# A nanobody against adenosylcobinamide kinase

The target is a bacterial adenosylcobinamide kinase: MKKIVLVTGGARSGKSSFALDSASKSTGRKYFIATAEGYDEEMKQRIENHKKERSHHWITIEEPVDIGKALAEIDRPDTVAVLDCLTLWVSNLMREDTETSSLERSFKEFLQVLRQLKSLNIYIVTNEVGMGIVPENPLARIYRDMLGRLNQAVAELSDEVYLMISGIALKVK

The starting nanobody is: QVQLVESGGGLVQPGRSLRLSCAASGYTFEAFLAAWYRQAPGKQRELVASILIMGGSYYADSVKGRFTISRDNGKNTVYLQMNSLKPEDTAVYYCNVDPPSYWGQGTQVTVSS

Predicted complex (target, then binder):
Amino acid sequence: MKKIVLVTGGARSGKSSFALDSASKSTGRKYFIATAEGYDEEMKQRIENHKKERSHHWITIEEPVDIGKALAEIDRPDTVAVLDCLTLWVSNLMREDTETSSLERSFKEFLQVLRQLKSLNIYIVTNEVGMGIVPENPLARIYRDMLGRLNQAVAELSDEVYLMISGIALKVK
Amino acid sequence: QVQLVESGGGLVQPGRSLRLSCAASGYTFEAFLAAWYRQAPGKQRELVASILIMGGSYYADSVKGRFTISRDNGKNTVYLQMNSLKPEDTAVYYCNVDPPSYWGQGTQVTVSS
Repeated sequence: MKKIVLVTGGARSGKSSFALDSASKSTGRKYFIATAEGYDEEMKQRIENHKKERSHHWITIEEPVDIGKALAEIDRPDTVAVLDCLTLWVSNLMREDTETSSLERSFKEFLQVLRQLKSLNIYIVTNEVGMGIVPENPLARIYRDMLGRLNQAVAELSDEVYLMISGIALKVK
Repeated sequence: QVQLVESGGGLVQPGRSLRLSCAASGYTFEAFLAAWYRQAPGKQRELVASILIMGGSYYADSVKGRFTISRDNGKNTVYLQMNSLKPEDTAVYYCNVDPPSYWGQGTQVTVSS
């Protein structure tokens, strides 16, 4: 039976480490699905460090766009995955300068895959969106709104939701 | 403590170019959005350009085709290349990153004959 776990929090809150540590407790096949394209030095180094820390039991998939297909292809018994992360996934989609309707369609397709999972246990990493007053900035407004809506929809489908605060996990669902 | 430091402002003649930089200090930041705003004397602060962490960007109509925003996440730095400067571009330029939201102190750009 599938299990969906959402891990959220702020920057440097320990989200990825918590997801990896939790998934590592499984004895089955382990997949790490990276949505970063690795085109800046810090992101490349972070990806490389994660690859070095993982045992030979982990398989890394770099998929910046079609994360639903990636999940569907690995949905099998005794399998766990970490999807890292929705935050960068939304930014990847928006880089193509697509309309809001295109983002909504991509979200709908992904959410449908999550609903249809049969066996996969998945840890999905995301960021909490900010709550402060933002000066007029159309890009910021779209990004915050869309990521916030996606996070809410995924949380609704999730069996468990964790909020990471300074490396400490608070289970909120 | 994260601080944003703008540089590259100055006095230039119309038609010339300037490149603004905004460097974060204190630690590596993971801001998903970076932006340049400007405020001319007697006017409200307005957005000039913004860019997402993975590269999508937006420009105000008044600067499209002349200004280019970019970022180097490895250096924690955001840039604004300003070409074909006009007197109307005269303003204090502010860097902003979000989340969390941080603002720089601003750098003066003056375009005058």

Every structure and binding effect described here is a computer prediction, not a measurement. Residues are numbered sequentially along each chain, not by an antibody scheme.

In the binder's CDR1, Tyr27 and Glu30 lie against target Arg12 and Ala11. Binder Phe32 packs on target Thr87, Asn127 and Tyr143, and binder Leu33 on target Leu139 and Ala140. CDR2 residues Leu52, Ile53, Met54 and Tyr58 cover the target's helical surface around Leu88, Met94 and Leu139. The binder's Tyr37, Leu47, Ser50 and Trp103 meet the target loop bearing Pro135 and Asn137, while Asp98 in CDR3 forms a salt bridge with target Arg144.

All mutations are in the binder, and each mutant is made from, and compared with, the best design so far.

1. What does serine in place of Met54 do? The mutant is inferior by the score. Methionine packs on target Ala36, Glu37, Leu88 and Ser91, and its backbone hydrogen-bonds to Ser91 and Arg95. The serine mutant has no reliable pose, so its contacts cannot explain the result.

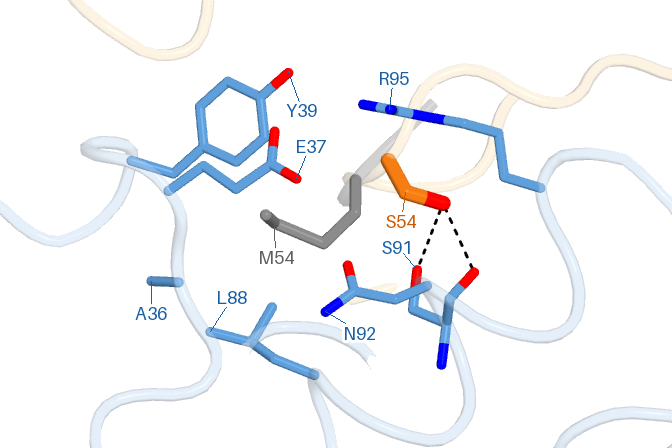
Serine in place of Met54 near target Leu88, Ser91 and Arg95, with the old side chain gray, the new one orange and target residues blue. The close-ups each come from a single predicted structure, whose polar contacts are dashed; the text follows the consensus of the predictions, so the two can differ.

2. How does the design fare with arginine in place of Phe32 and tyrosine in place of Ser50? It is far inferior, and the model cannot place it confidently. Arginine may bring an unwelcome charge to the ring's site by target Tyr143, or tyrosine may be too large where serine bonds to target Asn137.

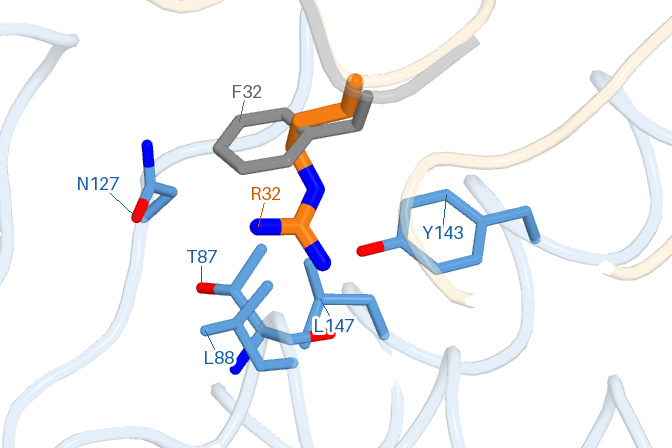
Arginine in place of Phe32, overlaid on the earlier pose by target Thr87, Asn127 and Tyr143.

3. What follows from tyrosine in place of Leu33 and phenylalanine in place of Gly55? By the score, this pair is far inferior. Leucine rests on target Leu139 and Ala140, while glycine only grazes target Arg95. Either new ring could crowd the interface, though no dependable pose emerges to show it.

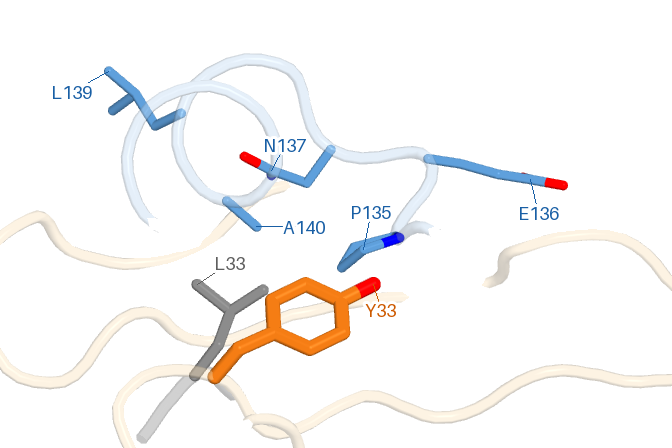
Tyrosine in place of Leu33, near target Asn137, Leu139 and Ala140.

4. What if serine in place of Met54 comes with aspartate in place of Ser101? The two designs are about level, and the starting design is kept. Ser54 retains the backbone bonds to target Ser91 and Arg95 and adds hydrogen bonds to Ser91, perhaps offsetting the lost methionine packing. Position 101 has no steady target contact before or after, so the contacts do not explain the difference from mutant 1.

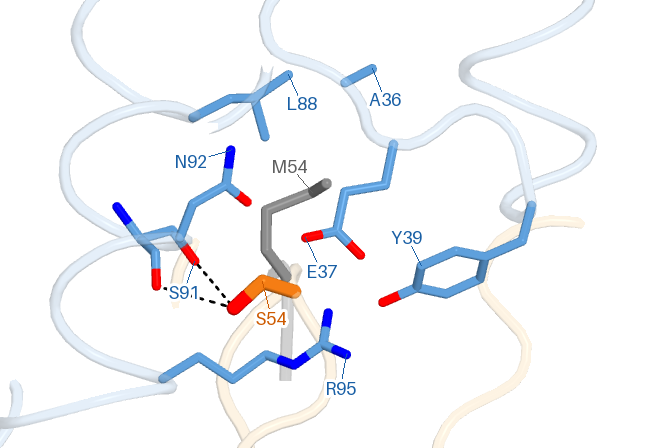
Serine in place of Met54, beside target Ser91, Asn92 and Arg95.

5. Consider threonine in place of Leu33, aspartate in place of Gly55 and proline in place of Asp98: what happens? The result is far inferior, with no trustworthy pose. Proline cannot form the salt bridge to target Arg144, and threonine offers target Leu139 less nonpolar surface, but the three mutations cannot be judged separately.

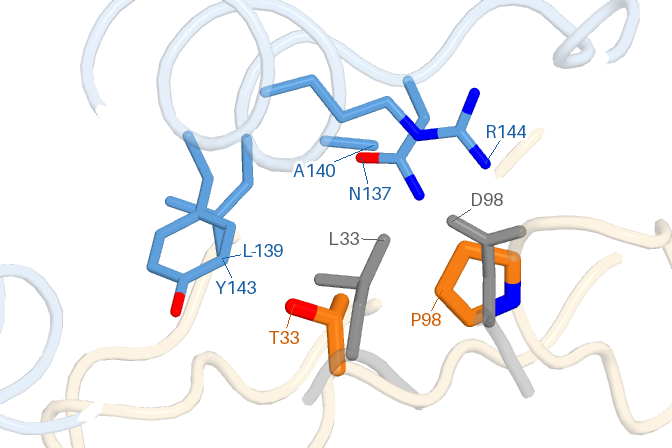
Proline in place of Asp98 and threonine in place of Leu33, overlaid on the earlier pose by target Leu139, Ala140 and Arg144.

6. How about isoleucine in place of Leu33, phenylalanine in place of Ile53 and threonine in place of Asp98? The score rates this mutant inferior. Ile33 adds a contact with target Tyr143, and Phe53 still packs on target Leu88. However, Thr98 gives up the Arg144 salt bridge, and binder Leu52 and Met54 lose contacts too. These losses plausibly outweigh the gain.

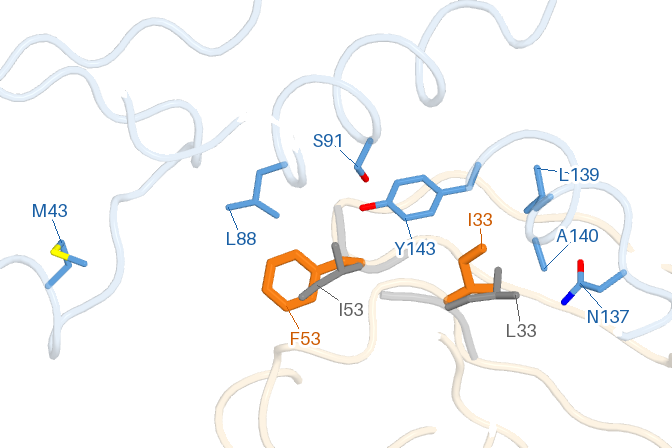
Isoleucine in place of Leu33 and phenylalanine in place of Ile53, near target Leu88, Leu139 and Tyr143.

7. What comes of aspartate in place of Gly56 and isoleucine in place of Tyr58? This mutant is far inferior, and its placement is uncertain. It loses the ring that covers target Pro138 and Leu139 and puts a charge where glycine brushes target Arg95 and Leu139. Either could be responsible.

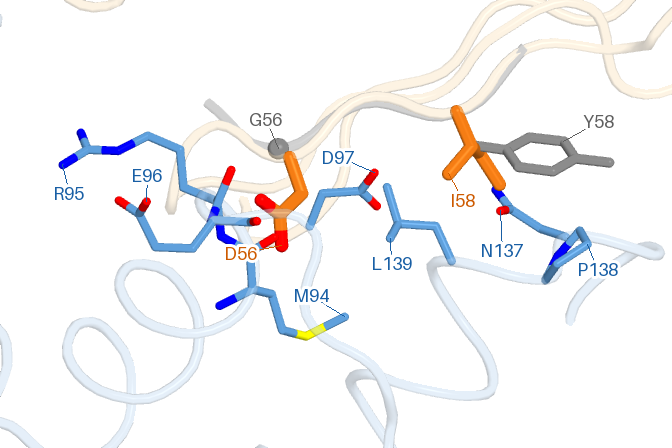
Isoleucine in place of Tyr58 and aspartate in place of Gly56, overlaid on the earlier pose by target Arg95, Pro138 and Leu139.

8. What is the effect of tyrosine in place of Phe32, isoleucine in place of Leu33 and alanine in place of Gly56? The mutant is superior by the score and becomes the best design so far. Tyr32 keeps the ring's contacts, reaches target Leu88 and hydrogen-bonds to target Asn127. Ile33 trades target Leu139 for Tyr143, and Ala56 packs on target Met94 and Arg95. These modest changes seem to improve the fit, though their shares cannot be assigned from this mutant.

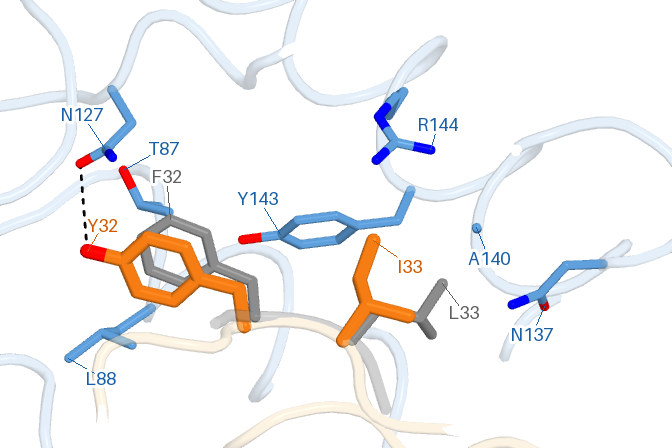
Tyrosine in place of Phe32 and isoleucine in place of Leu33, near target Leu88, Asn127 and Tyr143.

9. Does serine in place of Phe29 matter? It proves superior, and Ser29 is carried forward. Neither residue steadily touches the target. Binder Tyr37 gains a hydrogen bond to the backbone of target Pro135, so the benefit may be indirect, but local contacts do not account for it.

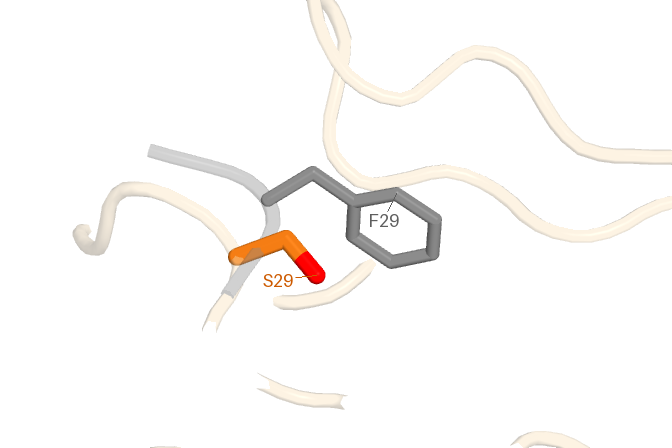
Serine in place of Phe29, with no target residue close enough to draw.

10. What does aspartate in place of Ser50 do? Alone, it makes the design far inferior. Serine hydrogen-bonds to target Asn137, whereas the mutant has no credible pose. Together with the tyrosine in mutant 2, this suggests a tight site that suits a small, neutral, polar side chain.

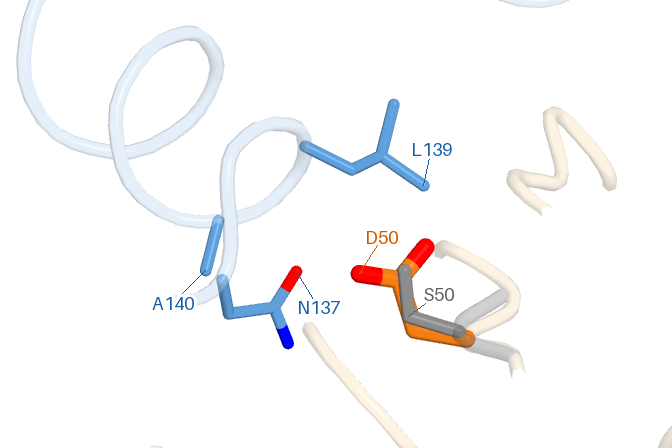
Aspartate in place of Ser50, overlaid on the earlier pose by target Asn137, Leu139 and Ala140.

11. How do glycine in place of Ala56 and asparagine in place of Asp98 perform? They are inferior by the score. Glycine only skims target Met94 and Arg95, where alanine packs, and neutral asparagine loses the salt bridge to target Arg144. Both losses could contribute.

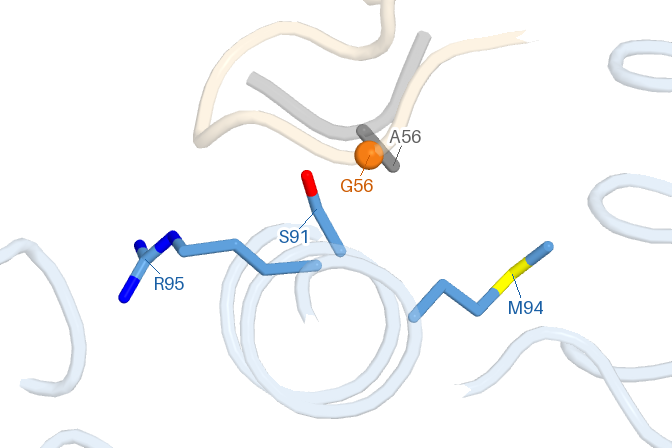
Glycine in place of Ala56, near target Ser91, Met94 and Arg95.

12. What happens with asparagine in place of Tyr58? An inferior design results. Tyrosine lies across target Pro138 and Leu139, while the shorter, polar asparagine hardly reaches Leu139. Binder Asp98 also loses its salt bridge and binder Tyr37 its bond to Pro135, suggesting that the ring steadies the wider interface.

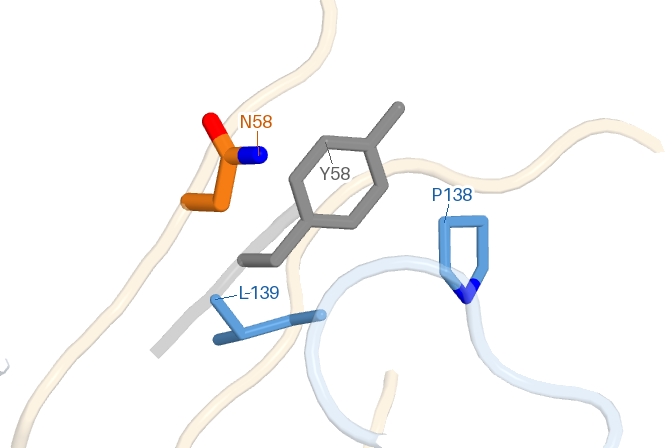
Asparagine in place of Tyr58, beside target Pro138 and Leu139.

13. And glycine in place of Met54? By the score, it is inferior. The backbone bonds to target Ser91 and Arg95 survive, but packing on target Ala36, Leu88, Ser91 and Asn92 disappears. Glycine has no side chain to offer in exchange, and a new salt bridge from binder Glu30 to target Lys15 apparently does not compensate.

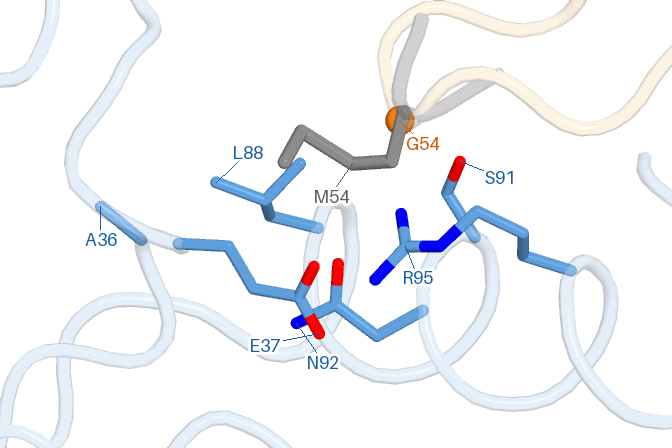
Glycine in place of Met54, near target Leu88, Ser91 and Arg95.

14. What does glycine in place of Ala56 do by itself? This mutant comes out inferior. Packing on target Met94 and Arg95 fades to light contact, which points to the value of alanine's methyl group. This mutation alone could explain mutant 11, leaving the cost of asparagine at 98 unresolved.

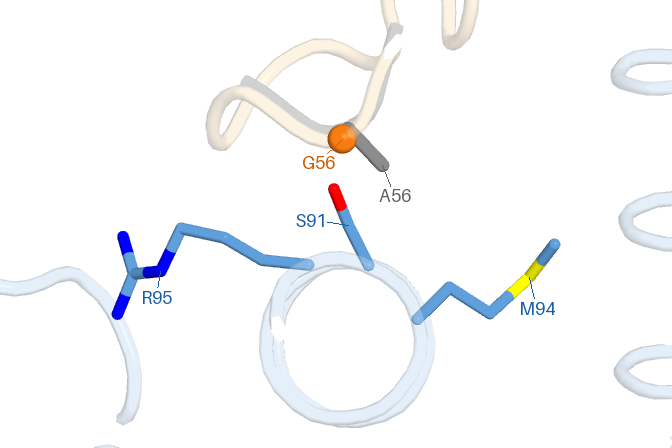
Glycine in place of Ala56, beside target Met94 and Arg95.

15. What about aspartate in place of Thr28, leucine in place of Ala35 and serine in place of Ala56? The combination is far inferior and yields no convincing pose. Thr28 and Ala35 only graze target Arg12 and Asn137, respectively. Leucine may crowd Asn137, or serine may suit target Met94 less than alanine does, but the cause is not isolated.

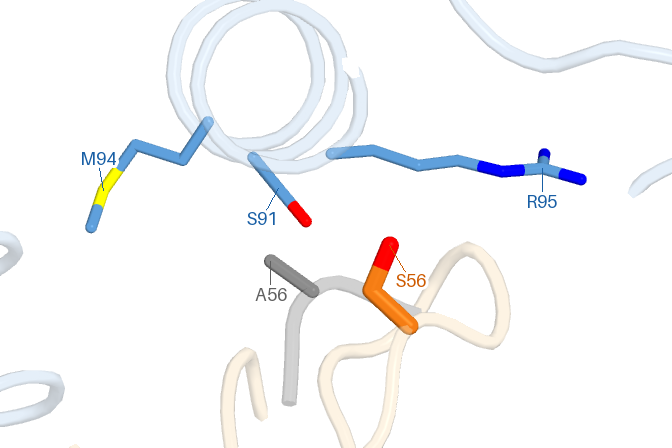
Serine in place of Ala56, near target Ser91, Met94 and Arg95.

16. How does valine in place of Tyr32 compare? The score finds it inferior. Valine touches only target Tyr143, losing Thr87, Leu88 and the hydrogen bond to Asn127, while binder Ala56 loses its packing on target Met94. Valine is probably too short to span this site.

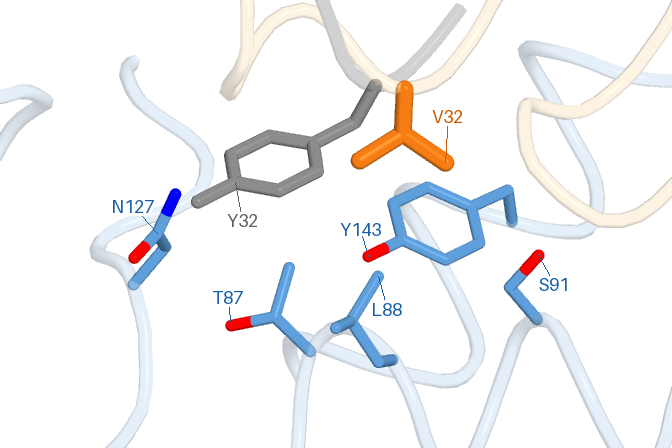
Valine in place of Tyr32, near target Thr87, Leu88, Asn127 and Tyr143.

17. What results from valine in place of both Leu52 and Ile53, with glutamine in place of Asp98? The mutant is far inferior, with no settled pose. Leu52 packs on target Met94, Leu139 and Tyr143, and Ile53 on target Leu88. Shortening both may leave gaps, while glutamine removes the charge facing target Arg144.

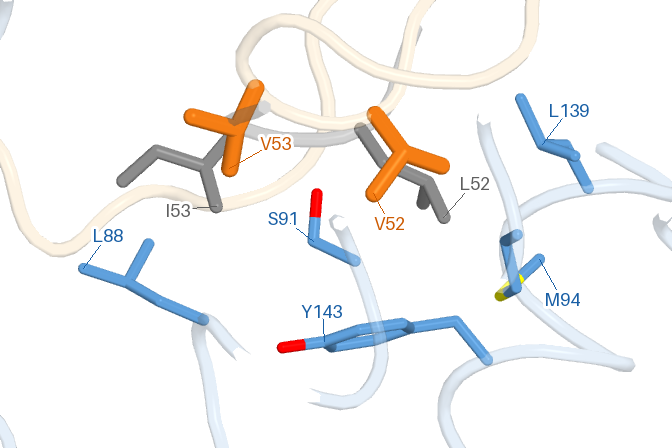
Valine in place of Leu52 and Ile53, overlaid on the earlier pose by target Leu88, Met94 and Tyr143.

18. What do glutamate in place of Thr28 and serine in place of Met54 do together? This pair is superior by the score, and both are kept. Glu28 packs on target Arg12, which threonine only grazes, and makes a backbone hydrogen bond to it. Ser54 again exchanges broad packing for extra hydrogen bonds to target Ser91, while binder Tyr32 loses its bond to target Asn127. Given mutants 1 and 4, serine's value seems to depend on context, and neither mutation can take sole credit.

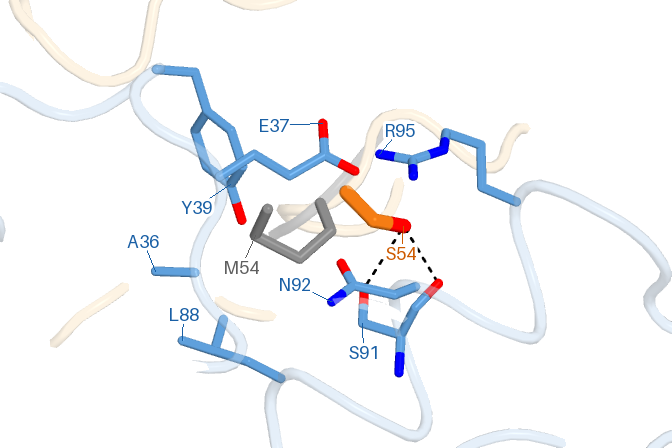
Serine in place of Met54, beside target Leu88, Ser91 and Arg95.

Mutant 18 is the best design overall, far superior to the start by the score, with a confidently predicted interface. It carries Glu28, Ser29, Tyr32, Ile33, Ser54 and Ala56, and its sequence is: QVQLVESGGGLVQPGRSLRLSCAASGYESEAYIAAWYRQAPGKQRELVASILISGASYYADSVKGRFTISRDNGKNTVYLQMNSLKPEDTAVYYCNVDPPSYWGQGTQVTVSS

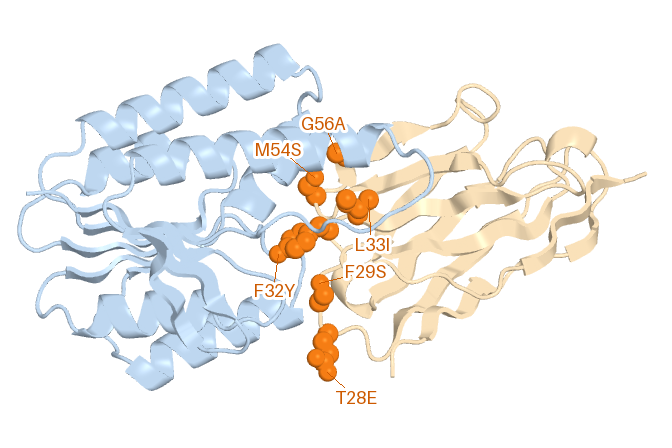
The whole final complex, with the target pale blue, the binder pale orange and side chains that differ from the start as orange spheres.

The predictions favor a binder that covers the target's helical patch with well-fitted nonpolar groups. They favor aromatic rings at binder position 32, against target Thr87, Leu88 and Tyr143, and at 58, against Pro138 and Leu139. Alanine at 56 suits target Met94 and Arg95. Binder Ile33, Leu52 and Ile53 complete the packing, although these positions are never tested singly.

Among polar contacts, the predictions favor a small, neutral serine at binder position 50 for target Asn137. Binder Asp98 is worth keeping opposite target Arg144, though it is only ever replaced alongside other mutations. Glutamate at 28, by target Arg12, and serine at 54, by target Ser91, are favored as a pair, and serine at 29 helps without steady contact. The changes predicted most clearly to be worth avoiding are aspartate at 50, glycine at 54 or 56, and a short side chain replacing the ring at 32 or 58.